Biochemist: The target is a bacterial plasmid stabilization protein: MIQLVWTHTFARTARRFLKRTPHLRGEFEHTLRQLEEDPSHPKLRLHPLKGKLAGKHAVSLTYSHRIVLILALEDDQIILLDVGTHDQAYR

The starting minibinder is: SIRSAVSNMILSLPSDDEIKSLRKGAKKIGDEGADLFDQLIEVVKKIDALEKAGKDGDDNKEFQEAFDLFNKLLKKFNKAAAQ

Co-folded model of the target and the binder:
Amino acid sequence: MIQLVWTHTFARTARRFLKRTPHLRGEFEHTLRQLEEDPSHPKLRLHPLKGKLAGKHAVSLTYSHRIVLILALEDDQIILLDVGTHDQAYR
Amino acid sequence: SIRSAVSNMILSLPSDDEIKSLRKGAKKIGDEGADLFDQLIEVVKKIDALEKAGKDGDDNKEFQEAFDLFNKLLKKFNKAAAQ
């Protein structure tokens, strides 16, 4: 079982995201559950990021929203960093 | 699931009635589950209060310690719930 580590920034951006888009709460919660169970699940589209976000990964929340994270799987952890639209999540 | 509901407390502070219901669920794990839940709700309330007071900067030691404690307690709770 993977431990999701909540960063301060992620909690703040997630609250803002869910306040603006409350209809996505179910999808958000399901995506986090999927990360805990199997981060390689095809629906997540887990992929590495490039440029100034090198070393980080993203998973799909919706067709236009992403969760940015760090894989620390040697410690059975995923560090949650950000959630939002593609432009916001990759800043 | 009780694990999802407990982790979601960081996103939205539960009402008193929701706390009572969640605690009953945590008690089904045993005394450890109920004890960890009580500590989790205390730390979530502290995080909420600090945020509302504007004391949630990256350099605020009290806020950072509360967030670290949340993650440590959540790990313990998830482990207890899985057994």

Structural biologist: All structures and binding effects here are computed estimates that experiments would have to confirm.

Biochemist: What happens when the binder takes L11Y, F63Y and F67H together?

Structural biologist: Predicted affinity rises sharply, and this becomes the working design. In helix 1, Y11 keeps leucine's contacts with target W6, L18 and F28, loses A14, and hydrogen-bonds to E29, which binder N8 releases. In helix 4, Y63 still rests against target H8, while H67 keeps H8 but gives up W6, T7 and A11. This mutant alone cannot show which mutation helps.

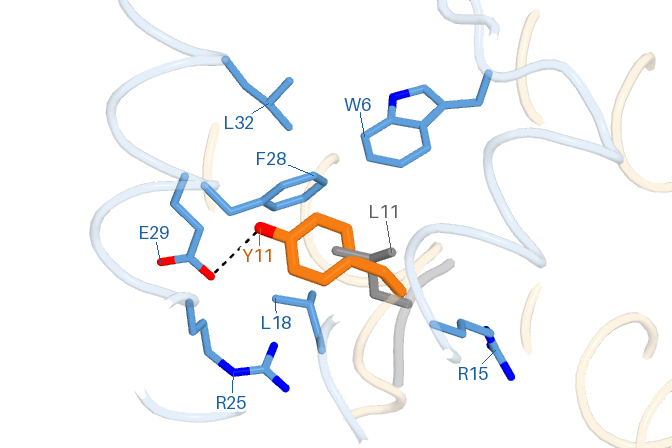
L11Y is shown with the old side chain in gray, the new one in orange, and target residues including W6, L18, F28 and E29 in blue. Dashes in these pictures mark polar contacts in a single prediction; the text counts only contacts that most of the models share.

Biochemist: How about adding N71M and K75Y in helix 4?

Structural biologist: That mutant scores far below the working design, with no reliable placement on the target. N71 lay against target V5 and W6 and hydrogen-bonded to the W6 backbone, while K75 touched target Q3. Methionine cannot supply that bond, which may matter, though the bulky tyrosine could also contribute.

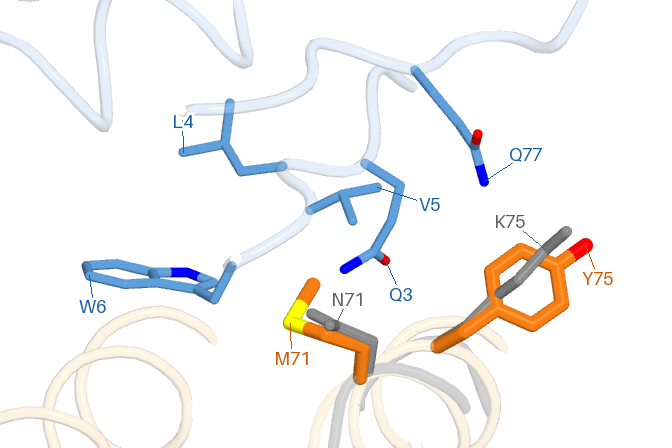
N71M and K75Y are overlaid on the earlier pose beside target Q3, V5 and W6.

Biochemist: And S7D in helix 1, with G57Q and D58W in a loop?

Structural biologist: Binding is much less likely, by the model, and the new contacts are uncertain. S7 and G57 only grazed the target, but D58 formed a salt bridge with target R12 and a backbone hydrogen bond with H8. Tryptophan removes the charge, and replacing glycine may restrict the loop.

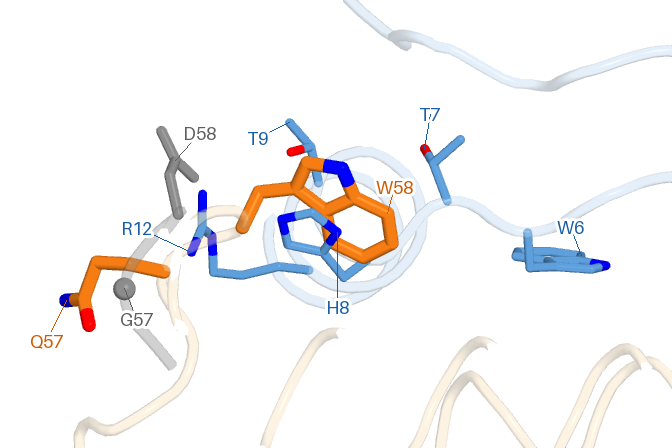
D58W and G57Q are superimposed on the earlier pose near target H8, T9 and R12.

Biochemist: What do Y63R and N78Q do in helix 4?

Structural biologist: Predicted affinity falls steeply, and no dependable bound structure emerges. Y63 leaned on target H8, whereas N78 hardly reached target Q3. Arginine replaces an aromatic ring with a positive charge near target R12, a plausible mismatch, though the mutations aren't separated.

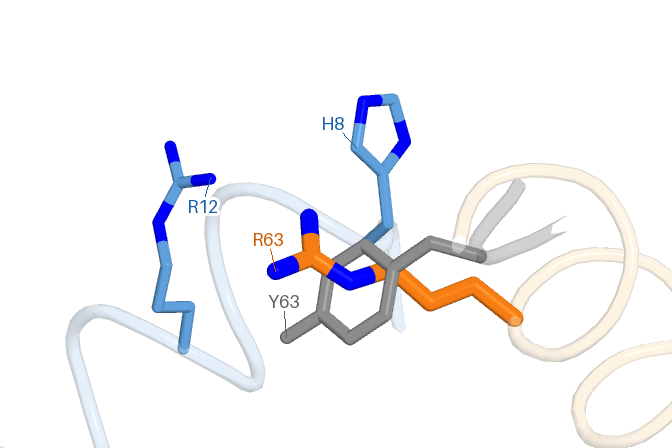
Y63R is laid over the earlier pose with target H8 and R12.

Biochemist: What about I10V, E51Q and F70I?

Structural biologist: This mutant is predicted to bind far more weakly, and its position is unresolved. Binder I10 and F70 both pressed against target W6, and E51, in helix 3, paired with target R15. Smaller side chains may cover the tryptophan less well, and neutral glutamine cannot keep the salt bridge.

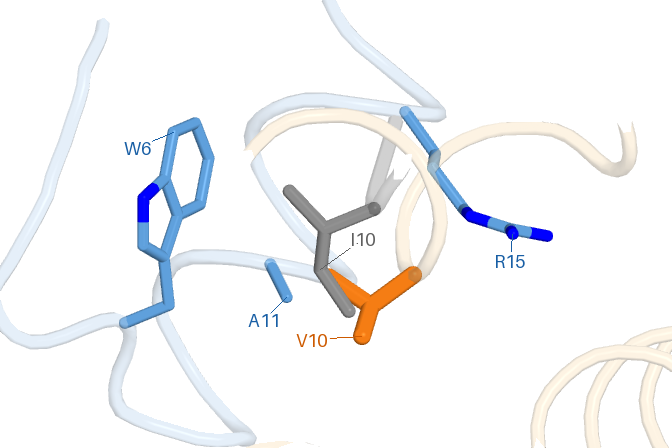
I10V is overlaid on the earlier pose near target W6, A11 and R15.

Biochemist: How does Y63H fare alone?

Structural biologist: It scores far below the working design. Histidine touches target H8 just as tyrosine did, and binder R3 gains contact with target M1, so the contacts don't explain the drop. Perhaps this position prefers a larger, less polar ring.

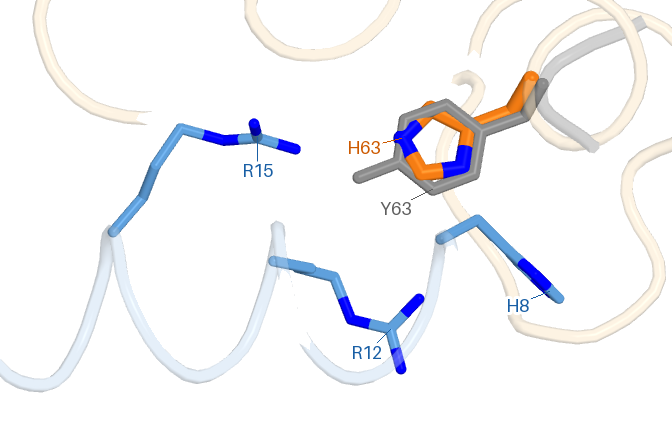
Y63H appears with target H8, R12 and R15.

Biochemist: Suppose the mutations are E51R and K75R?

Structural biologist: Predicted affinity drops a long way, leaving no trustworthy picture of the complex. K75R preserves the charge beside target Q3, but E51R puts a positive side chain where glutamate paired with target R15. Repulsion there is a reasonable guess.

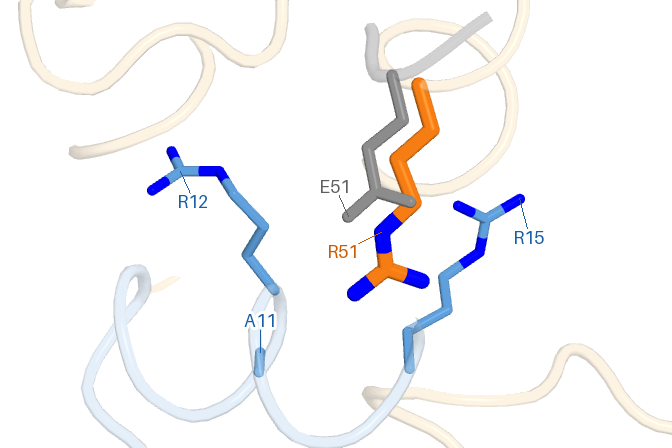
E51R is drawn beside target A11, R12 and R15.

Biochemist: And S7A, I10L and E51A together?

Structural biologist: The model makes this mutant far less likely to bind and cannot place it securely. S7 made only glancing contact, but E51A again removes the acid facing target R15, and I10L shifts a side-chain branch next to target W6. Lost charge pairing or altered shape could be responsible.

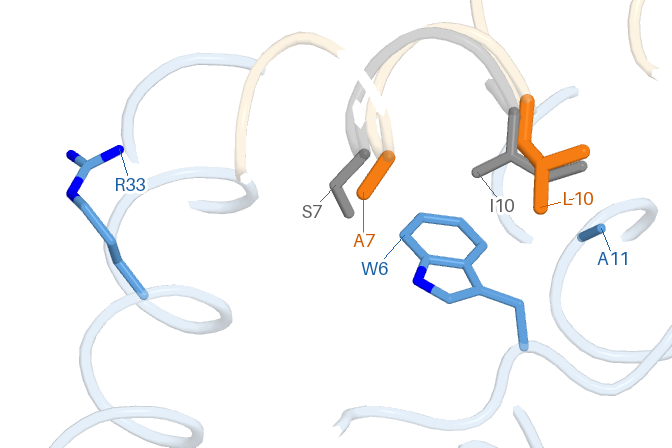
I10L and S7A are shown near target W6, A11 and R33.

Biochemist: What comes of E51W, D56Y and Y63Q?

Structural biologist: Much weaker binding is predicted, with no settled arrangement. E51 paired with target R15, loop residue D56 lay against target R12, and Y63 met target H8. The mutant strips acids from beside an arginine-rich helix and removes the ring at 63, any of which might hurt.

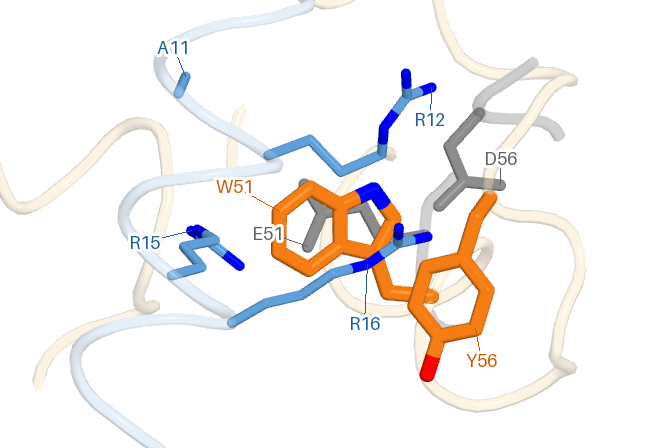
D56Y and E51W are superimposed on the earlier pose by target R12, R15 and R16.

Biochemist: How about F70Y and L74N in helix 4?

Structural biologist: Predicted affinity falls. Y70 still meets target W6, but N74 loses leucine's faint touch on target Q3, and binder N71 stops packing against W6. New contacts from binder R3 and H67 to target M1 and A11 apparently don't compensate. Both mutations add polarity, which may suit this patch poorly.

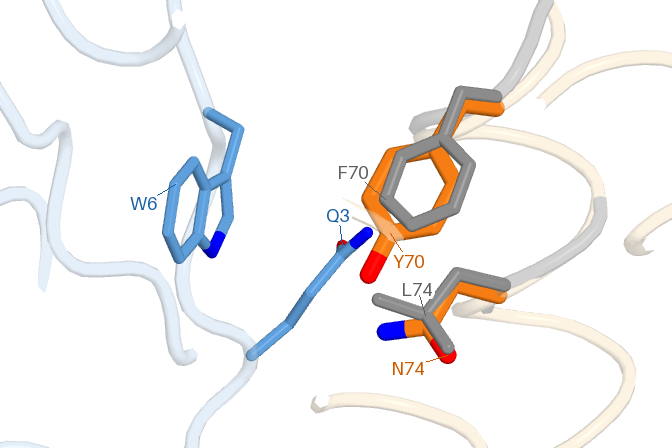
F70Y and L74N appear alongside target Q3 and W6.

Biochemist: What does Y11L, restoring the original leucine, do?

Structural biologist: It is predicted to bind more tightly and becomes the working design. L11 keeps target W6, L18 and F28 while giving up E29, and binder S7 gains a hydrogen bond to W6. Leucine may simply fit this hydrophobic patch better. This also implies that the earlier gain came from F63Y, F67H or both, since only they remain.

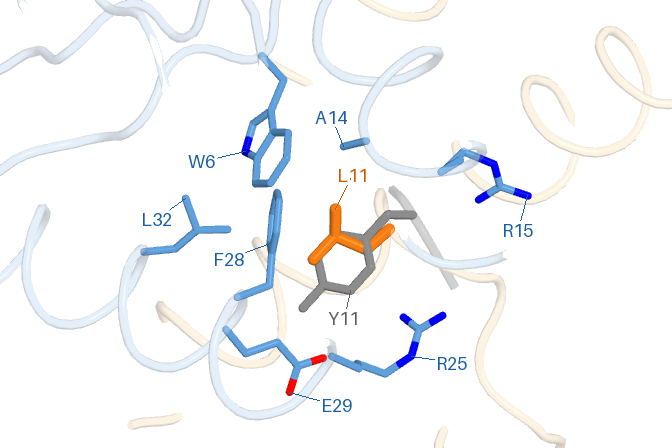
Y11L is shown among target W6, A14, F28 and E29.

Biochemist: And F70A on that background?

Structural biologist: The mutant scores far below the working design. Phenylalanine lay against target W6, whereas alanine makes no lasting contact with the target. With nothing else mutated, this suggests that covering W6 from position 70 matters a great deal.

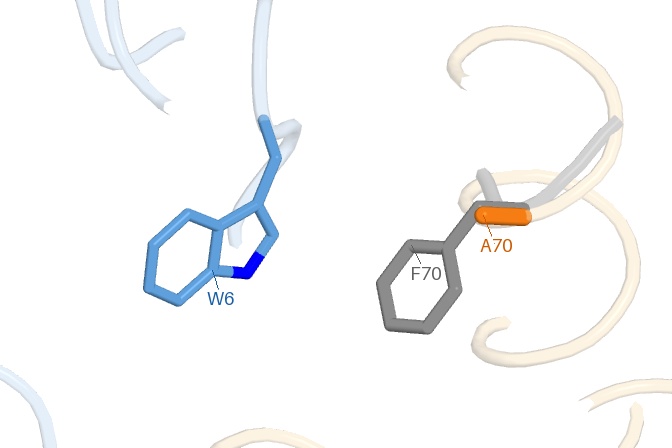
F70A is drawn with target W6.

Biochemist: What about N71D alone?

Structural biologist: Predicted affinity falls sharply. N71 touched target V5 and W6 and made hydrogen bonds involving the backbone with Q3 and W6, but D71 only brushes W6. Binder S7 also loses its bond to W6, and contacts shift around target R15, R16 and K19. Aspartate has asparagine's shape but cannot donate a side-chain hydrogen bond, which this target strand probably needs.

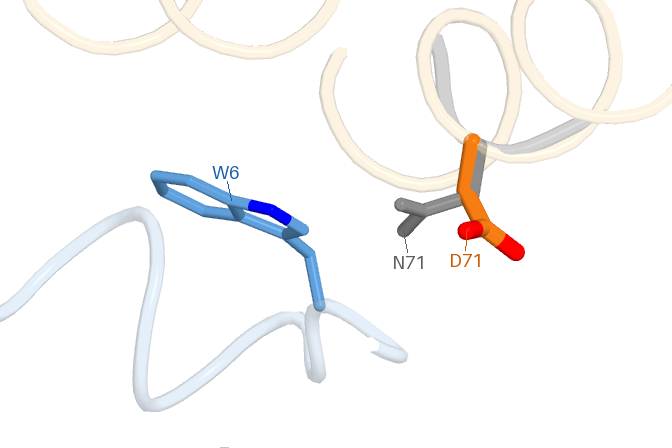
N71D appears by target W6, with the old binder laid onto the new pose.

Biochemist: How do D58Q and N78T fare?

Structural biologist: The mutant is predicted to bind more weakly. Q58 keeps the backbone hydrogen bond with target H8 but loses the bond to T9 and the salt bridge with R12. T78 loses a marginal contact with target Q3. Binder R3 gains a salt bridge with target E36, but the missing loop charge may outweigh it.

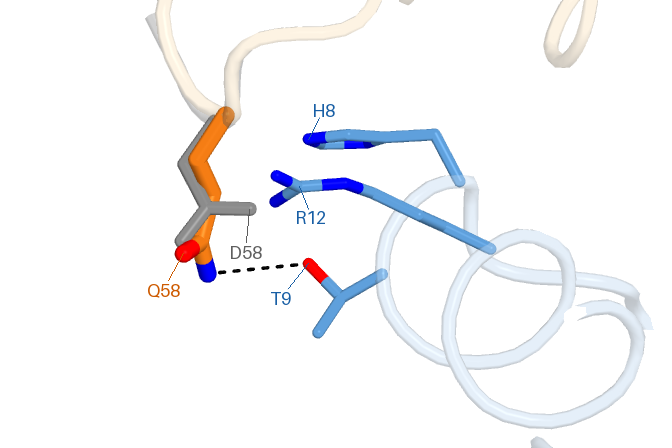
D58Q is shown with target H8, T9 and R12.

Biochemist: What happens with Y63W and H67V?

Structural biologist: Predicted affinity rises, and both mutations enter the working design. Y63 and H67 each rested on target H8. Now W63 hydrogen-bonds to the H8 backbone and lies against A11 and R12, while V67 touches target W6, H8 and A11. Binder I47 reaches target R15, and E51 pairs with target K19, though D58 loses its bond to H8. Broader nonpolar coverage may explain the gain, but neither mutation can be credited alone.

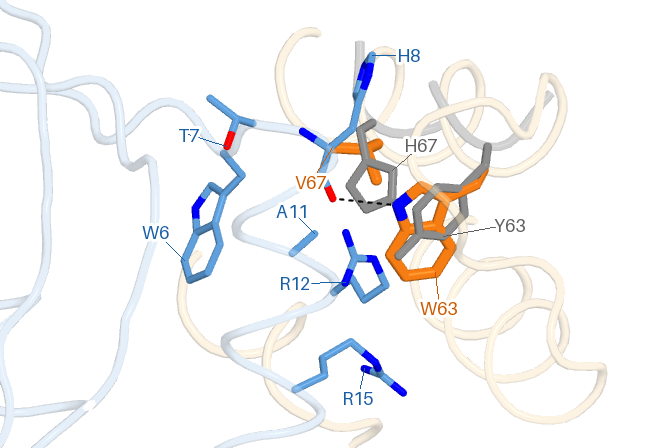
H67V and Y63W are drawn near target W6, H8, A11 and R12.

Biochemist: And S7D, W63Y and K75M?

Structural biologist: This mutant scores below the working design. D7 loses serine's hydrogen bond to target W6 and sits near the like charge of target E36. Y63 contacts target H8 and R12, bonding to the R12 backbone, but leaves A11. M75 only skims target Q3, where lysine packed. Repulsion at position 7 is plausible, although each mutation could contribute.

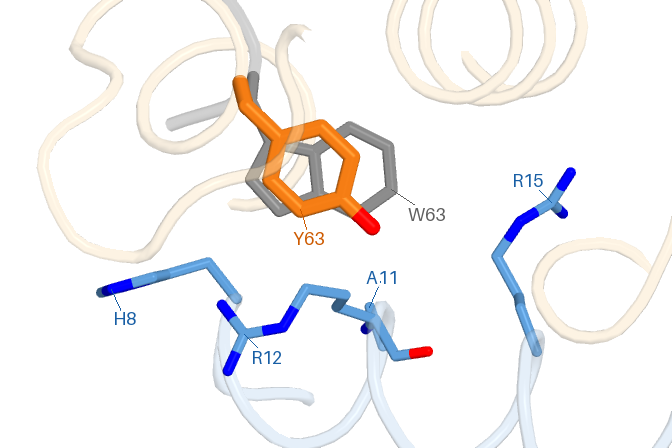
W63Y appears beside target H8, A11, R12 and R15.

Biochemist: Which design comes out best overall?

Structural biologist: The one carrying F63W and F67V relative to the start. It scores far above the starting design, and its interface is predicted with confidence: SIRSAVSNMILSLPSDDEIKSLRKGAKKIGDEGADLFDQLIEVVKKIDALEKAGKDGDDNKEWQEAVDLFNKLLKKFNKAAAQ

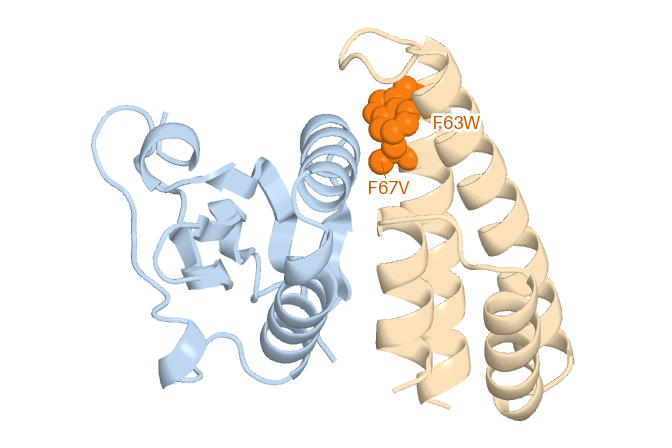
The whole final complex shows the target in pale blue and the binder in pale orange, with the F63W and F67V side chains as orange spheres.

Biochemist: So what does this target want from a binder?

Structural biologist: The predictions favor hydrophobic cover around target W6 from binder I10, L11, V67 and F70, with L11 also reaching target L18 and F28. Single mutations support leucine over tyrosine at 11, phenylalanine over alanine at 70, and asparagine over aspartate at 71, where the amide bonds to the target's strand. At 63 they favor a large aromatic ring against target H8, A11 and R12, with tryptophan doing best alongside V67.

They also favor acids at binder 51, 56 and 58, facing target R12, R15, R16 and K19, and a small, neutral hydrogen-bonding residue at 7, though that evidence comes from combined mutations. By the model, the things to avoid are removing or reversing those acidic charges, putting an acid at 7 or 71, shrinking the ring at 63, and stripping away the bulk at 70 that covers target W6.